The target is a DUF6908 domain-containing protein, or possibly one domain of it: MANIYSRIYKKLEGLGVMDVTESVHLKSQGFMDLVIERLQENHYSLTHYFEQNGDLCPDPDMTIKIVPEMKIAEALTYQDQFCYRVVYPDLEHVNIKAKKELNAFLDQWLSNLKEQGFTWYKVPR

The starting binder is a 94-residue minibinder: YDDLSDEEFERIYREVYEEYGFDPESPMFIAMILFNLSGIAARISDPAERLRFMIRNTRRMADFYRRRGNDRMADALDRYADRYEYQLRQLEAQ

Computed backbone of the complex, before any changes:
Amino acid sequence: MANIYSRIYKKLEGLGVMDVTESVHLKSQGFMDLVIERLQENHYSLTHYFEQNGDLCPDPDMTIKIVPEMKIAEALTYQDQFCYRVVYPDLEHVNIKAKKELNAFLDQWLSNLKEQGFTWYKVPR
Amino acid sequence: YDDLSDEEFERIYREVYEEYGFDPESPMFIAMILFNLSGIAARISDPAERLRFMIRNTRRMADFYRRRGNDRMADALDRYADRYEYQLRQLEAQ
Repeated sequence: MANIYSRIYKKLEGLGVMDVTESVHLKSQGFMDLVIERLQENHYSLTHYFEQNGDLCPDPDMTIKIVPEMKIAEALTYQDQFCYRVVYPDLEHVNIKAKKELNAFLDQWLSNLKEQGFTWYKVPR
Repeated sequence: YDDLSDEEFERIYREVYEEYGFDPESPMFIAMILFNLSGIAARISDPAERLRFMIRNTRRMADFYRRRGNDRMADALDRYADRYEYQLRQLEAQ
């Protein structure tokens, strides 16, 4: 079976995330808007926004690290209205529970985005 | 696309808790369940019917948590359902 980090990488590739140079704002009727932003080399954010009382509210927002030479990707942070989670609180530590939970969440979210039509451009077969 | 039963909610709950290891009392647990519901709902082609499915089943899941004494999670789920209702009103106003 493929490990989750390779699976995440393939899903990001299929959505065109790595080709975003600054940011893209995607819409799909009946779904929350999606913003993909390149934060720096090999680092991206994925954010859903919803409108509440005229304000745009991010829910959720995730940051992601790509390791292209290994063809893997992983979640780094998660934020919504209720919590903030970090996989690497510093250079020497990892929160194992956050690592498992955030990557499982990201893996499922990317599958939903594909089914909902949030593909930025077609991926070569 | 029938309403999900309490038995189906129980099975999804167990899978998220046991397989993925999410804390049942956290918002991420609820968010993960909602992503599963959204995946099922994606098969519904009409956007308004899709939102109605999400509203209905998110409310039913809130009731499931409320019956188990978890008002915090139930309230959070009701807030998600409120968002879906807002989106439905916007869609129908077009």

The site centres on a helical face of the target, where Leu102, Ala104, Phe105 and Trp109 lie among the polar Glu101, Gln108, Asn112 and Gln116. The binder covers it with its second helix and the preceding loop. Its third helix meets the target loop around Gln29 and Phe31, and its fourth reaches Phe50, Asp59 and Phe82. All structures and binding effects described here are computed, not measured. Each variant is built on, and compared with, the best design so far, called the reference.

The first variant pairs Arg79Met with Tyr80Asn in the binder's fourth helix, where both original residues lie against target Phe82. The predicted interaction with the target is preserved, and the starting design remains the reference. Met79 still meets Phe82, while Asn80 finds no lasting partner, suggesting that this pair can do without the tyrosine ring.

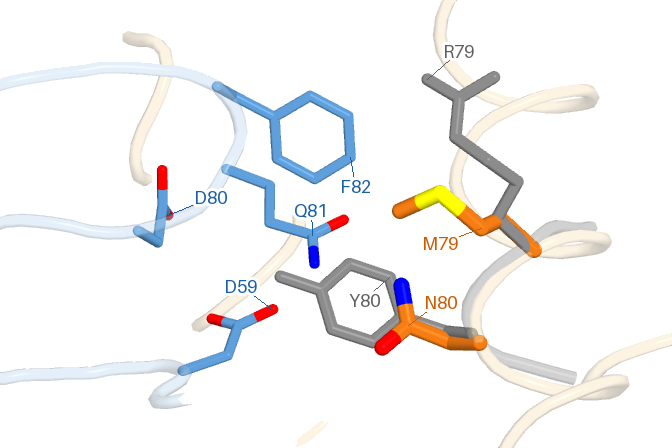
Arg79Met and Tyr80Asn near target Asp59, Gln81 and Phe82, with old side chains in gray, new ones in orange and target residues in blue. In every panel, a dashed line is a polar contact in that particular model; a bond that most other predictions lack is treated as absent in the text.

Met28Phe alters a loop residue nestled against target Tyr78, Leu102 and Phe105, while Gln87Glu alters a fourth-helix residue that grazes target Phe31 and Met32. The predicted consequence is weakened binding, and the pair is dropped. The variant cannot be placed reliably on the target. A rigid ring may fit poorly where flexible methionine sat, although the new charge could also be responsible.

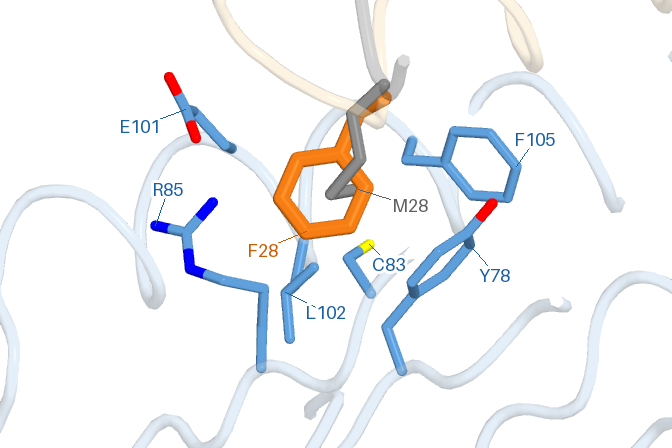
Met28Phe with target Tyr78, Leu102 and Phe105.

Ser38Asn replaces a second-helix serine that hydrogen-bonds to target Gln116. No effect on affinity is expected, so the reference stays. Asn38 gives up the bond and only brushes target Phe31, which implies that the bond contributes little here.

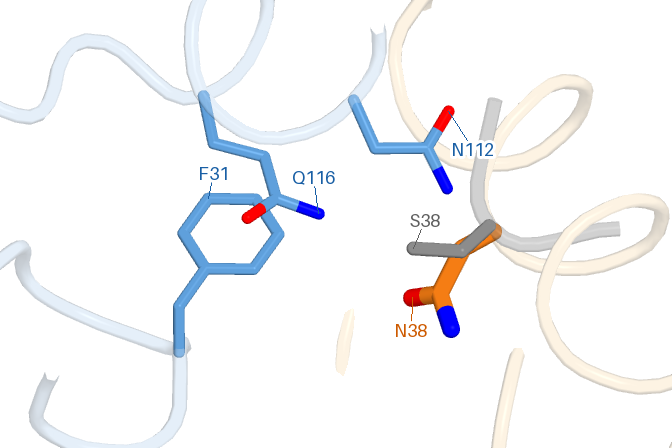
Ser38Asn with target Phe31, Asn112 and Gln116.

Met28Ser and Met32Glu replace two binder methionines that share target Phe105, with Met32 also reaching Gln108. The binder bearing them is predicted to stick far worse than the reference and is discarded. No dependable binding arrangement emerges. A small polar residue and an acid are probably poor substitutes for nonpolar cover over an aromatic ring.

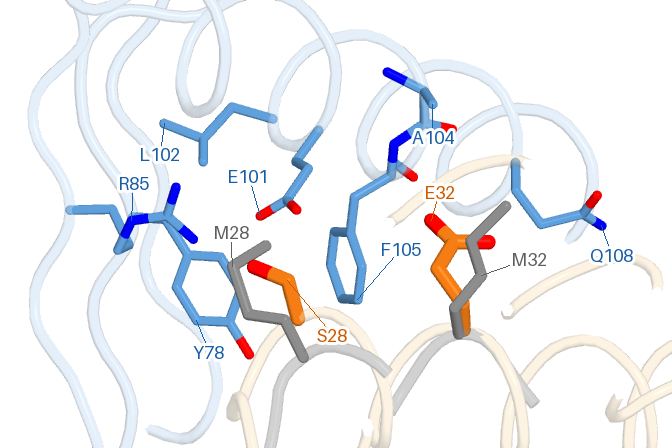
Met28Ser and Met32Glu, overlaid on the reference's pose, with target Tyr78, Leu102, Phe105 and Gln108.

Tyr20Lys changes a first-helix residue that skims target Ala104, and Asn36Leu a second-helix residue with no consistent target contact. In this variant, the predicted interaction is greatly strengthened, and it becomes the reference. Both new side chains engage target Gln108, Lys20 by a hydrogen bond and Leu36 by packing. Glutamine offers both a polar tip and a nonpolar stem, which may explain why the pair suits it.

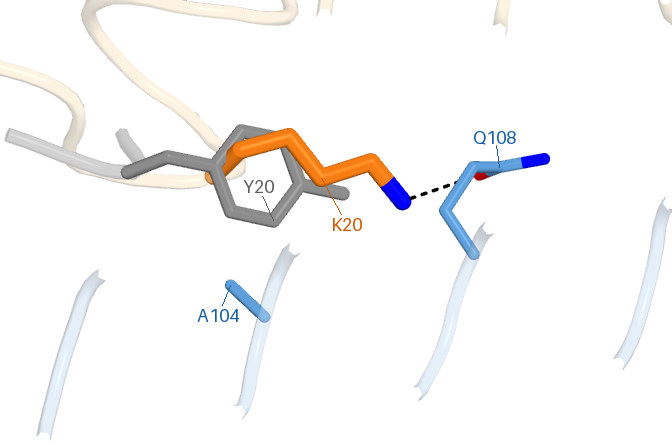
Tyr20Lys with target Ala104 and Gln108.

Phe35Asn removes a second-helix ring that rests on target Phe105 and Trp109, at a position whose backbone hydrogen-bonds to Asn112. The modelled consequence is strengthened binding, and the mutation is carried forward. Asn35 keeps those contacts, packs against Gln108, and adds hydrogen bonds to Asn112 and the backbone of Phe105. An amide can both donate and accept hydrogen bonds, and these apparently outweigh the loss of the Lys20–Gln108 bond and of binder Phe22's contact with Phe105.

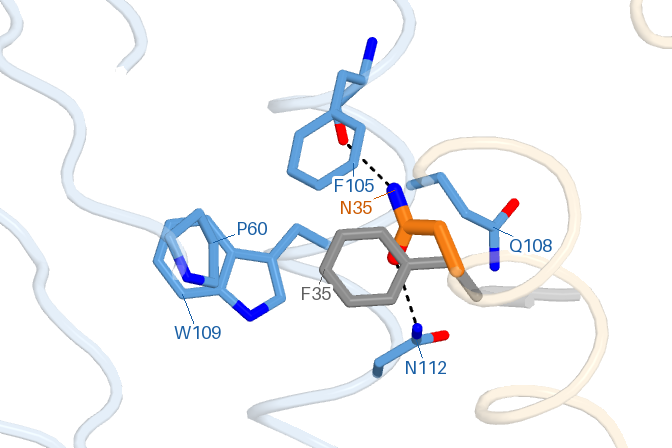
Phe35Asn with target Phe105, Gln108, Trp109 and Asn112.

Met28Ser is next combined with Asn35Ser, shortening both the methionine against target Tyr78, Arg85, Leu102 and Phe105 and the asparagine just installed. The expected effect on affinity is detrimental, and neither is kept. Ser28 trades its packing for a hydrogen bond to Arg85. Ser35 still bonds to Asn112 but loses Gln108, Trp109 and the bond to Phe105's backbone. Both serines seem too short to fill their places.

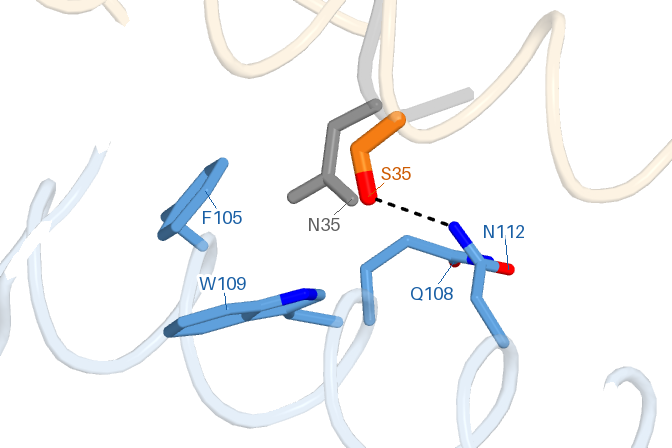
Asn35Ser with target Phe105, Gln108, Trp109 and Asn112.

Lys20Leu replaces a lysine that now only skirts target Lys100 and Ala104, and Leu36Asn undoes the leucine lying against Gln108. This binder is predicted to stick worse than the reference, which stands. Leu20 has no stable contact, Asn36 hardly reaches Gln108, and binder Asp23 loses its packing on Lys97 and its bond to Glu101. The result supports the Lys20 and Leu36 pair without separating their contributions.

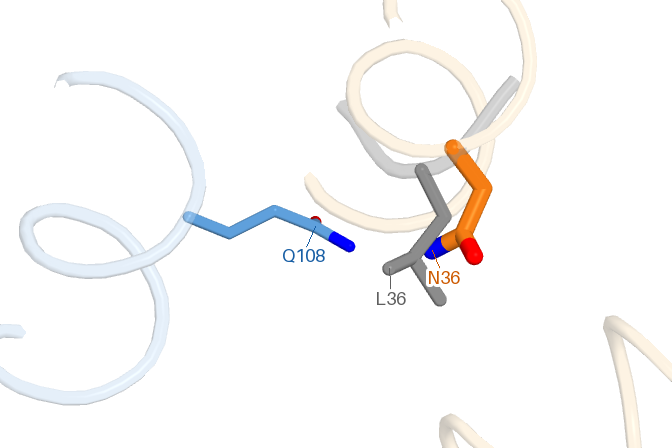
Leu36Asn beside target Gln108.

Asp23Pro removes a loop residue with a salt bridge to target Lys97 and a backbone hydrogen bond to Glu101. Its partner, Ala41Ser, changes a second-helix residue with no regular target contact. The predicted interaction is strengthened, making this variant the reference. Pro23 and Ser41 only graze Glu101 and Phe31, respectively. However, binder Lys20 regains Gln108, Phe22 regains Phe105, and Pro27 packs against Arg85. Proline may stiffen the loop in a helpful shape, though the serine could share the credit.

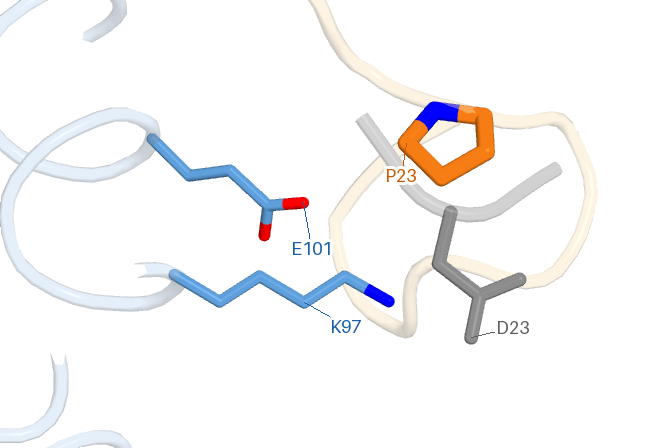
Asp23Pro with target Lys97 and Glu101.

Phe22Tyr adds a hydroxyl to the loop ring lying on target Glu101, Ala104 and Phe105. Tyr80Leu removes a ring that contacts Phe82 and now hydrogen-bonds to Asp59. The predicted consequence is weakened binding, so both are set aside. Tyr22 bonds to the backbone of Glu101 and Phe105 but stops packing on Phe105, Leu80 barely reaches Asp59, and the Lys20–Gln108 bond disappears. The new hydrogen bonds apparently do not repay these losses.

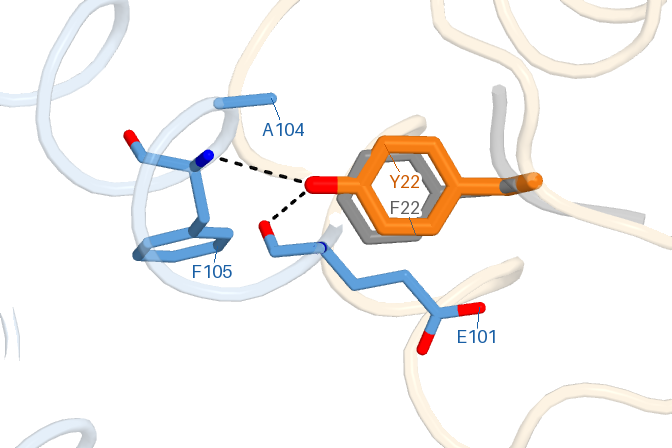
Phe22Tyr with target Glu101, Ala104 and Phe105.

Pro27Tyr changes a loop residue against target Cys83 and Arg85, and Gln94Asn shortens the binder's terminal residue, which brushes Gln29. No effect on affinity is expected, and the reference is unchanged. Tyr27 lies on Phe82 and Cys83, while Asn94 has no steady partner. Binder Met28 and Ala76 gain contacts as Lys20, Phe22 and Ser26 lose some, so the changes may cancel.

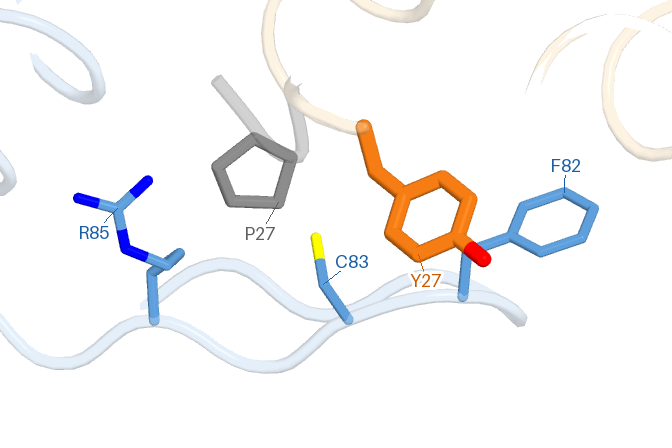
Pro27Tyr with target Phe82, Cys83 and Arg85.

Phe22Met replaces the ring over target Glu101, Ala104 and Phe105, and Asn35Tyr the amide bonded to Phe105 and Asn112. The binder bearing both is predicted to stick far worse than the reference and is rejected. Met22 keeps the same neighbours. Tyr35 packs on Pro60, Phe105 and Trp109 but retains only its backbone bond to Asn112, and binder Ser38 and Gln87 each lose a hydrogen bond. Bulk in place of the amide is a plausible cause, though it is not tested alone here.

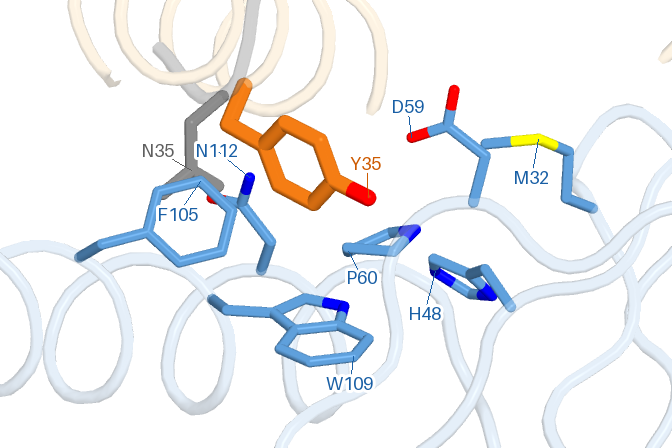
Asn35Tyr with target Pro60, Phe105, Trp109 and Asn112.

Ser26Asn alters a loop residue hydrogen-bonded to target Glu101, and Pro47His a third-helix residue against Gln29. In this variant, the modelled interaction is greatly weakened, and it goes no further. Asn26 keeps its bond, and His47 adds bonds to Gln29 and packing on Gly30. Meanwhile, binder Phe22 leaves Ala104 and Phe105, and Pro27 leaves Arg85. Gains at the edge may come at the cost of seating the loop.

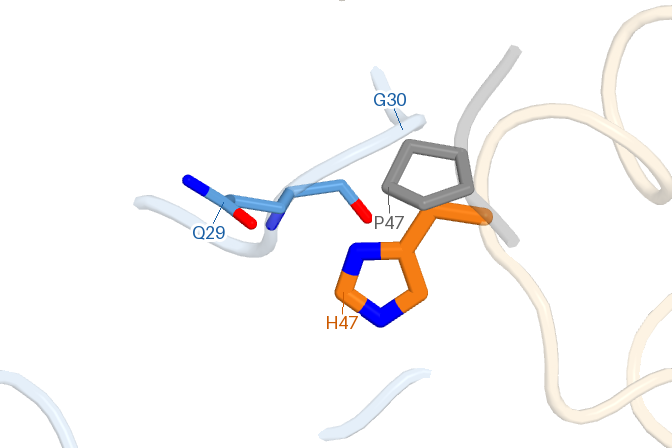
Pro47His with target Gln29 and Gly30.

Lys20Arg exchanges the residue bonded to target Gln108, and Met28Ile the one against Tyr78, Leu102 and Phe105. The computed consequence is weakened binding, so the reference holds. Arg20 preserves the bond, whereas Ile28 meets Tyr78 and Glu101 but misses Leu102 and Phe105. Isoleucine is nonpolar too, but its shorter, branched shape probably lacks methionine's reach.

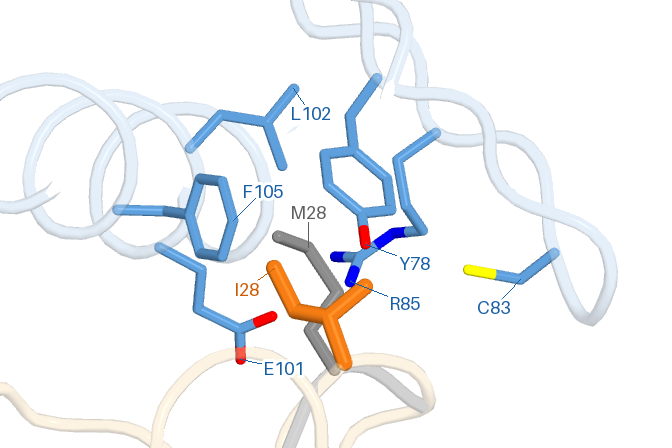
Met28Ile with target Tyr78, Glu101, Leu102 and Phe105.

Ser26Arg replaces the serine bonded to target Glu101, and Leu91Ser a fourth-helix residue in light contact with Gln29. The expected effect on affinity is detrimental, and the pair is dropped. Arg26 forms a salt bridge with Glu101 but sits near the positive Arg85 and Lys97, and binder Pro27 loses Arg85. Ser91 makes no lasting contact. Repulsion or crowding may outweigh the salt bridge.

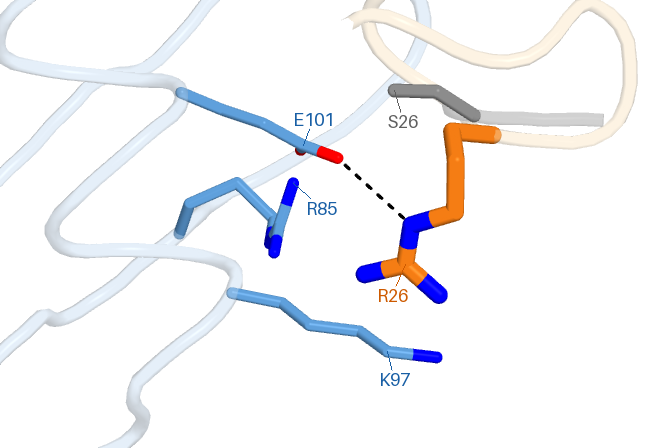
Ser26Arg with target Arg85, Lys97 and Glu101.

Ala42Glu changes a second-helix residue against target Glu115. Arg83Leu removes a fourth-helix residue that lies on Phe50 and forms a salt bridge with Asp59. This binder is predicted to stick about as well as the reference, which is retained. Glu42 bonds to Gln116 but approaches the like charge of Glu115. Leu83 keeps Phe50, and binder Arg79 picks up Gln81. The salt bridge seems dispensable, at least in this combination.

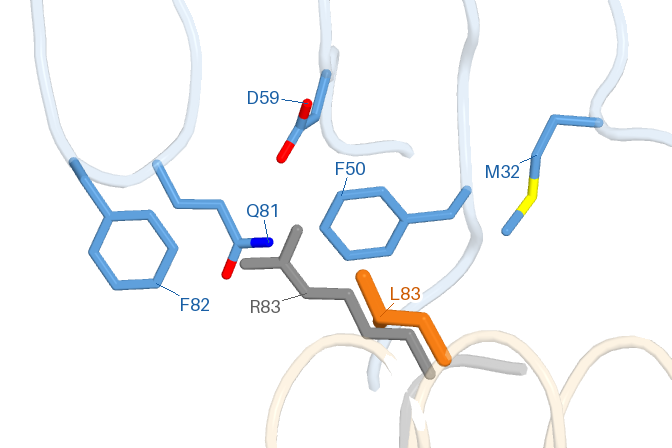
Arg83Leu with target Phe50, Asp59 and Gln81.

Asn35Val removes the amide bonded to target Phe105 and Asn112, and Tyr80Phe the hydroxyl bonded to Asp59. The predicted interaction is weakened, and neither is adopted. Both new residues keep their packing partners but lose their side-chain hydrogen bonds, and binder Phe22 slips off Phe105. Since an earlier variant tolerates losing Tyr80, position 35 is the likelier cause.

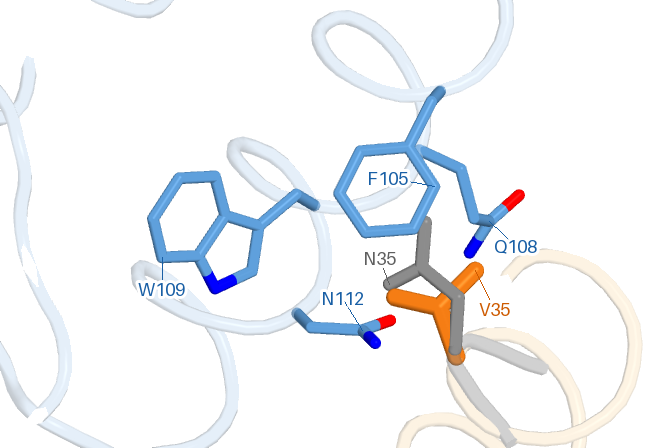
Asn35Val with target Phe105, Gln108, Trp109 and Asn112.

Phe22Trp enlarges the ring on target Glu101, Ala104 and Phe105, while Ser26Arg again replaces the serine bonded to Glu101. The predicted consequence is weakened binding, leaving the reference in place. Trp22 misses Phe105, Arg26 again pairs with Glu101 amid positive neighbours, and the Lys20–Gln108 bond is lost. The loop may have too little room for these larger residues.

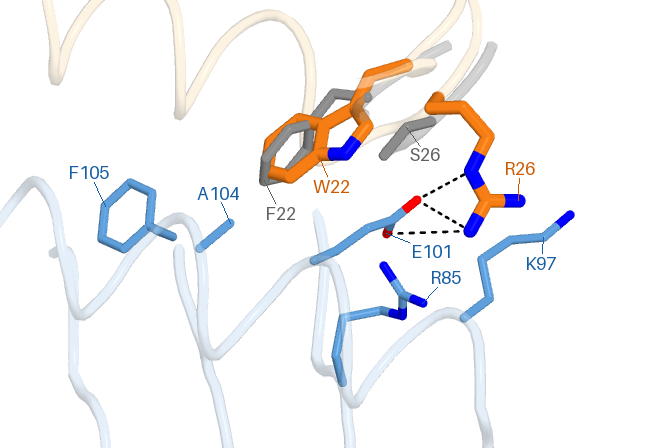
Phe22Trp and Ser26Arg with target Arg85, Lys97, Glu101, Ala104 and Phe105.

Phe22Leu replaces the same ring, and Ala42Leu enlarges the residue against target Glu115. The expected effect on affinity is strongly detrimental, and the variant is rejected. Leu22 keeps only Glu101. Leu42 adds Phe31, but binder Ser38 loses its bonds to Gln116, and Asn35 its bond to Phe105. Reduced cover at one end of the target helix and crowding at the other could both contribute.

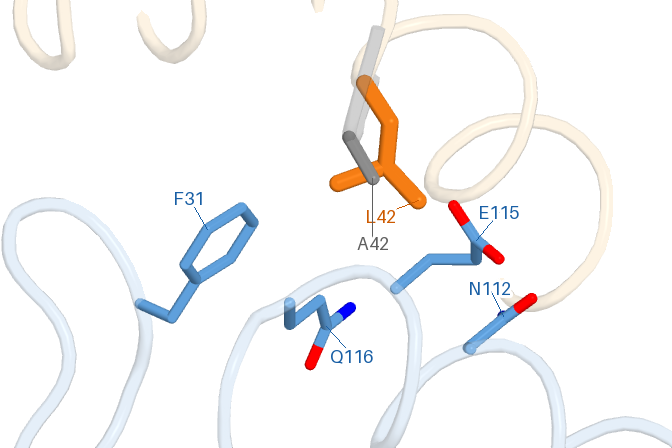
Ala42Leu with target Phe31, Glu115 and Gln116.

The best design overall carries Tyr20Lys, Asp23Pro, Phe35Asn, Asn36Leu and Ala41Ser. It is predicted to bind far better than the start, with a confidently modelled interface: YDDLSDEEFERIYREVYEEKGFPPESPMFIAMILNLLSGISARISDPAERLRFMIRNTRRMADFYRRRGNDRMADALDRYADRYEYQLRQLEAQ

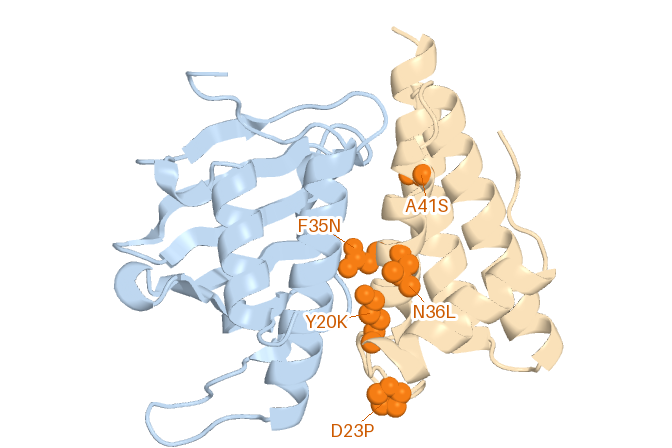
The final complex, with the target in pale blue, the binder in pale orange and the side chains that differ from the start as orange spheres.

Against this target, the predictions favor close nonpolar cover of Phe105 and its neighbours, supplied by the binder's Phe22 ring and flexible Met28 and Met32. Binder position 35 favors asparagine, a compact amide that packs on Trp109 while hydrogen-bonding to Asn112 and the backbone of Phe105. Target Gln108 is well served by a hydrogen-bond donor at binder position 20 together with leucine at 36. Pro23 with Ser41, and a small Ser26 beside target Glu101, accompany the best-scoring arrangement of the loop. Binder positions 27, 38, 79 and 83 appear more forgiving.

The predictions disfavor variants that shrink or branch Met28, make both methionines polar, replace Phe22 or Asn35, or put arginine near target Arg85 and Lys97. These warnings rest on paired mutations, so individual blame is uncertain. Across the variants, an extra hydrogen bond or salt bridge is seldom expected to help if it costs packing around target Phe105.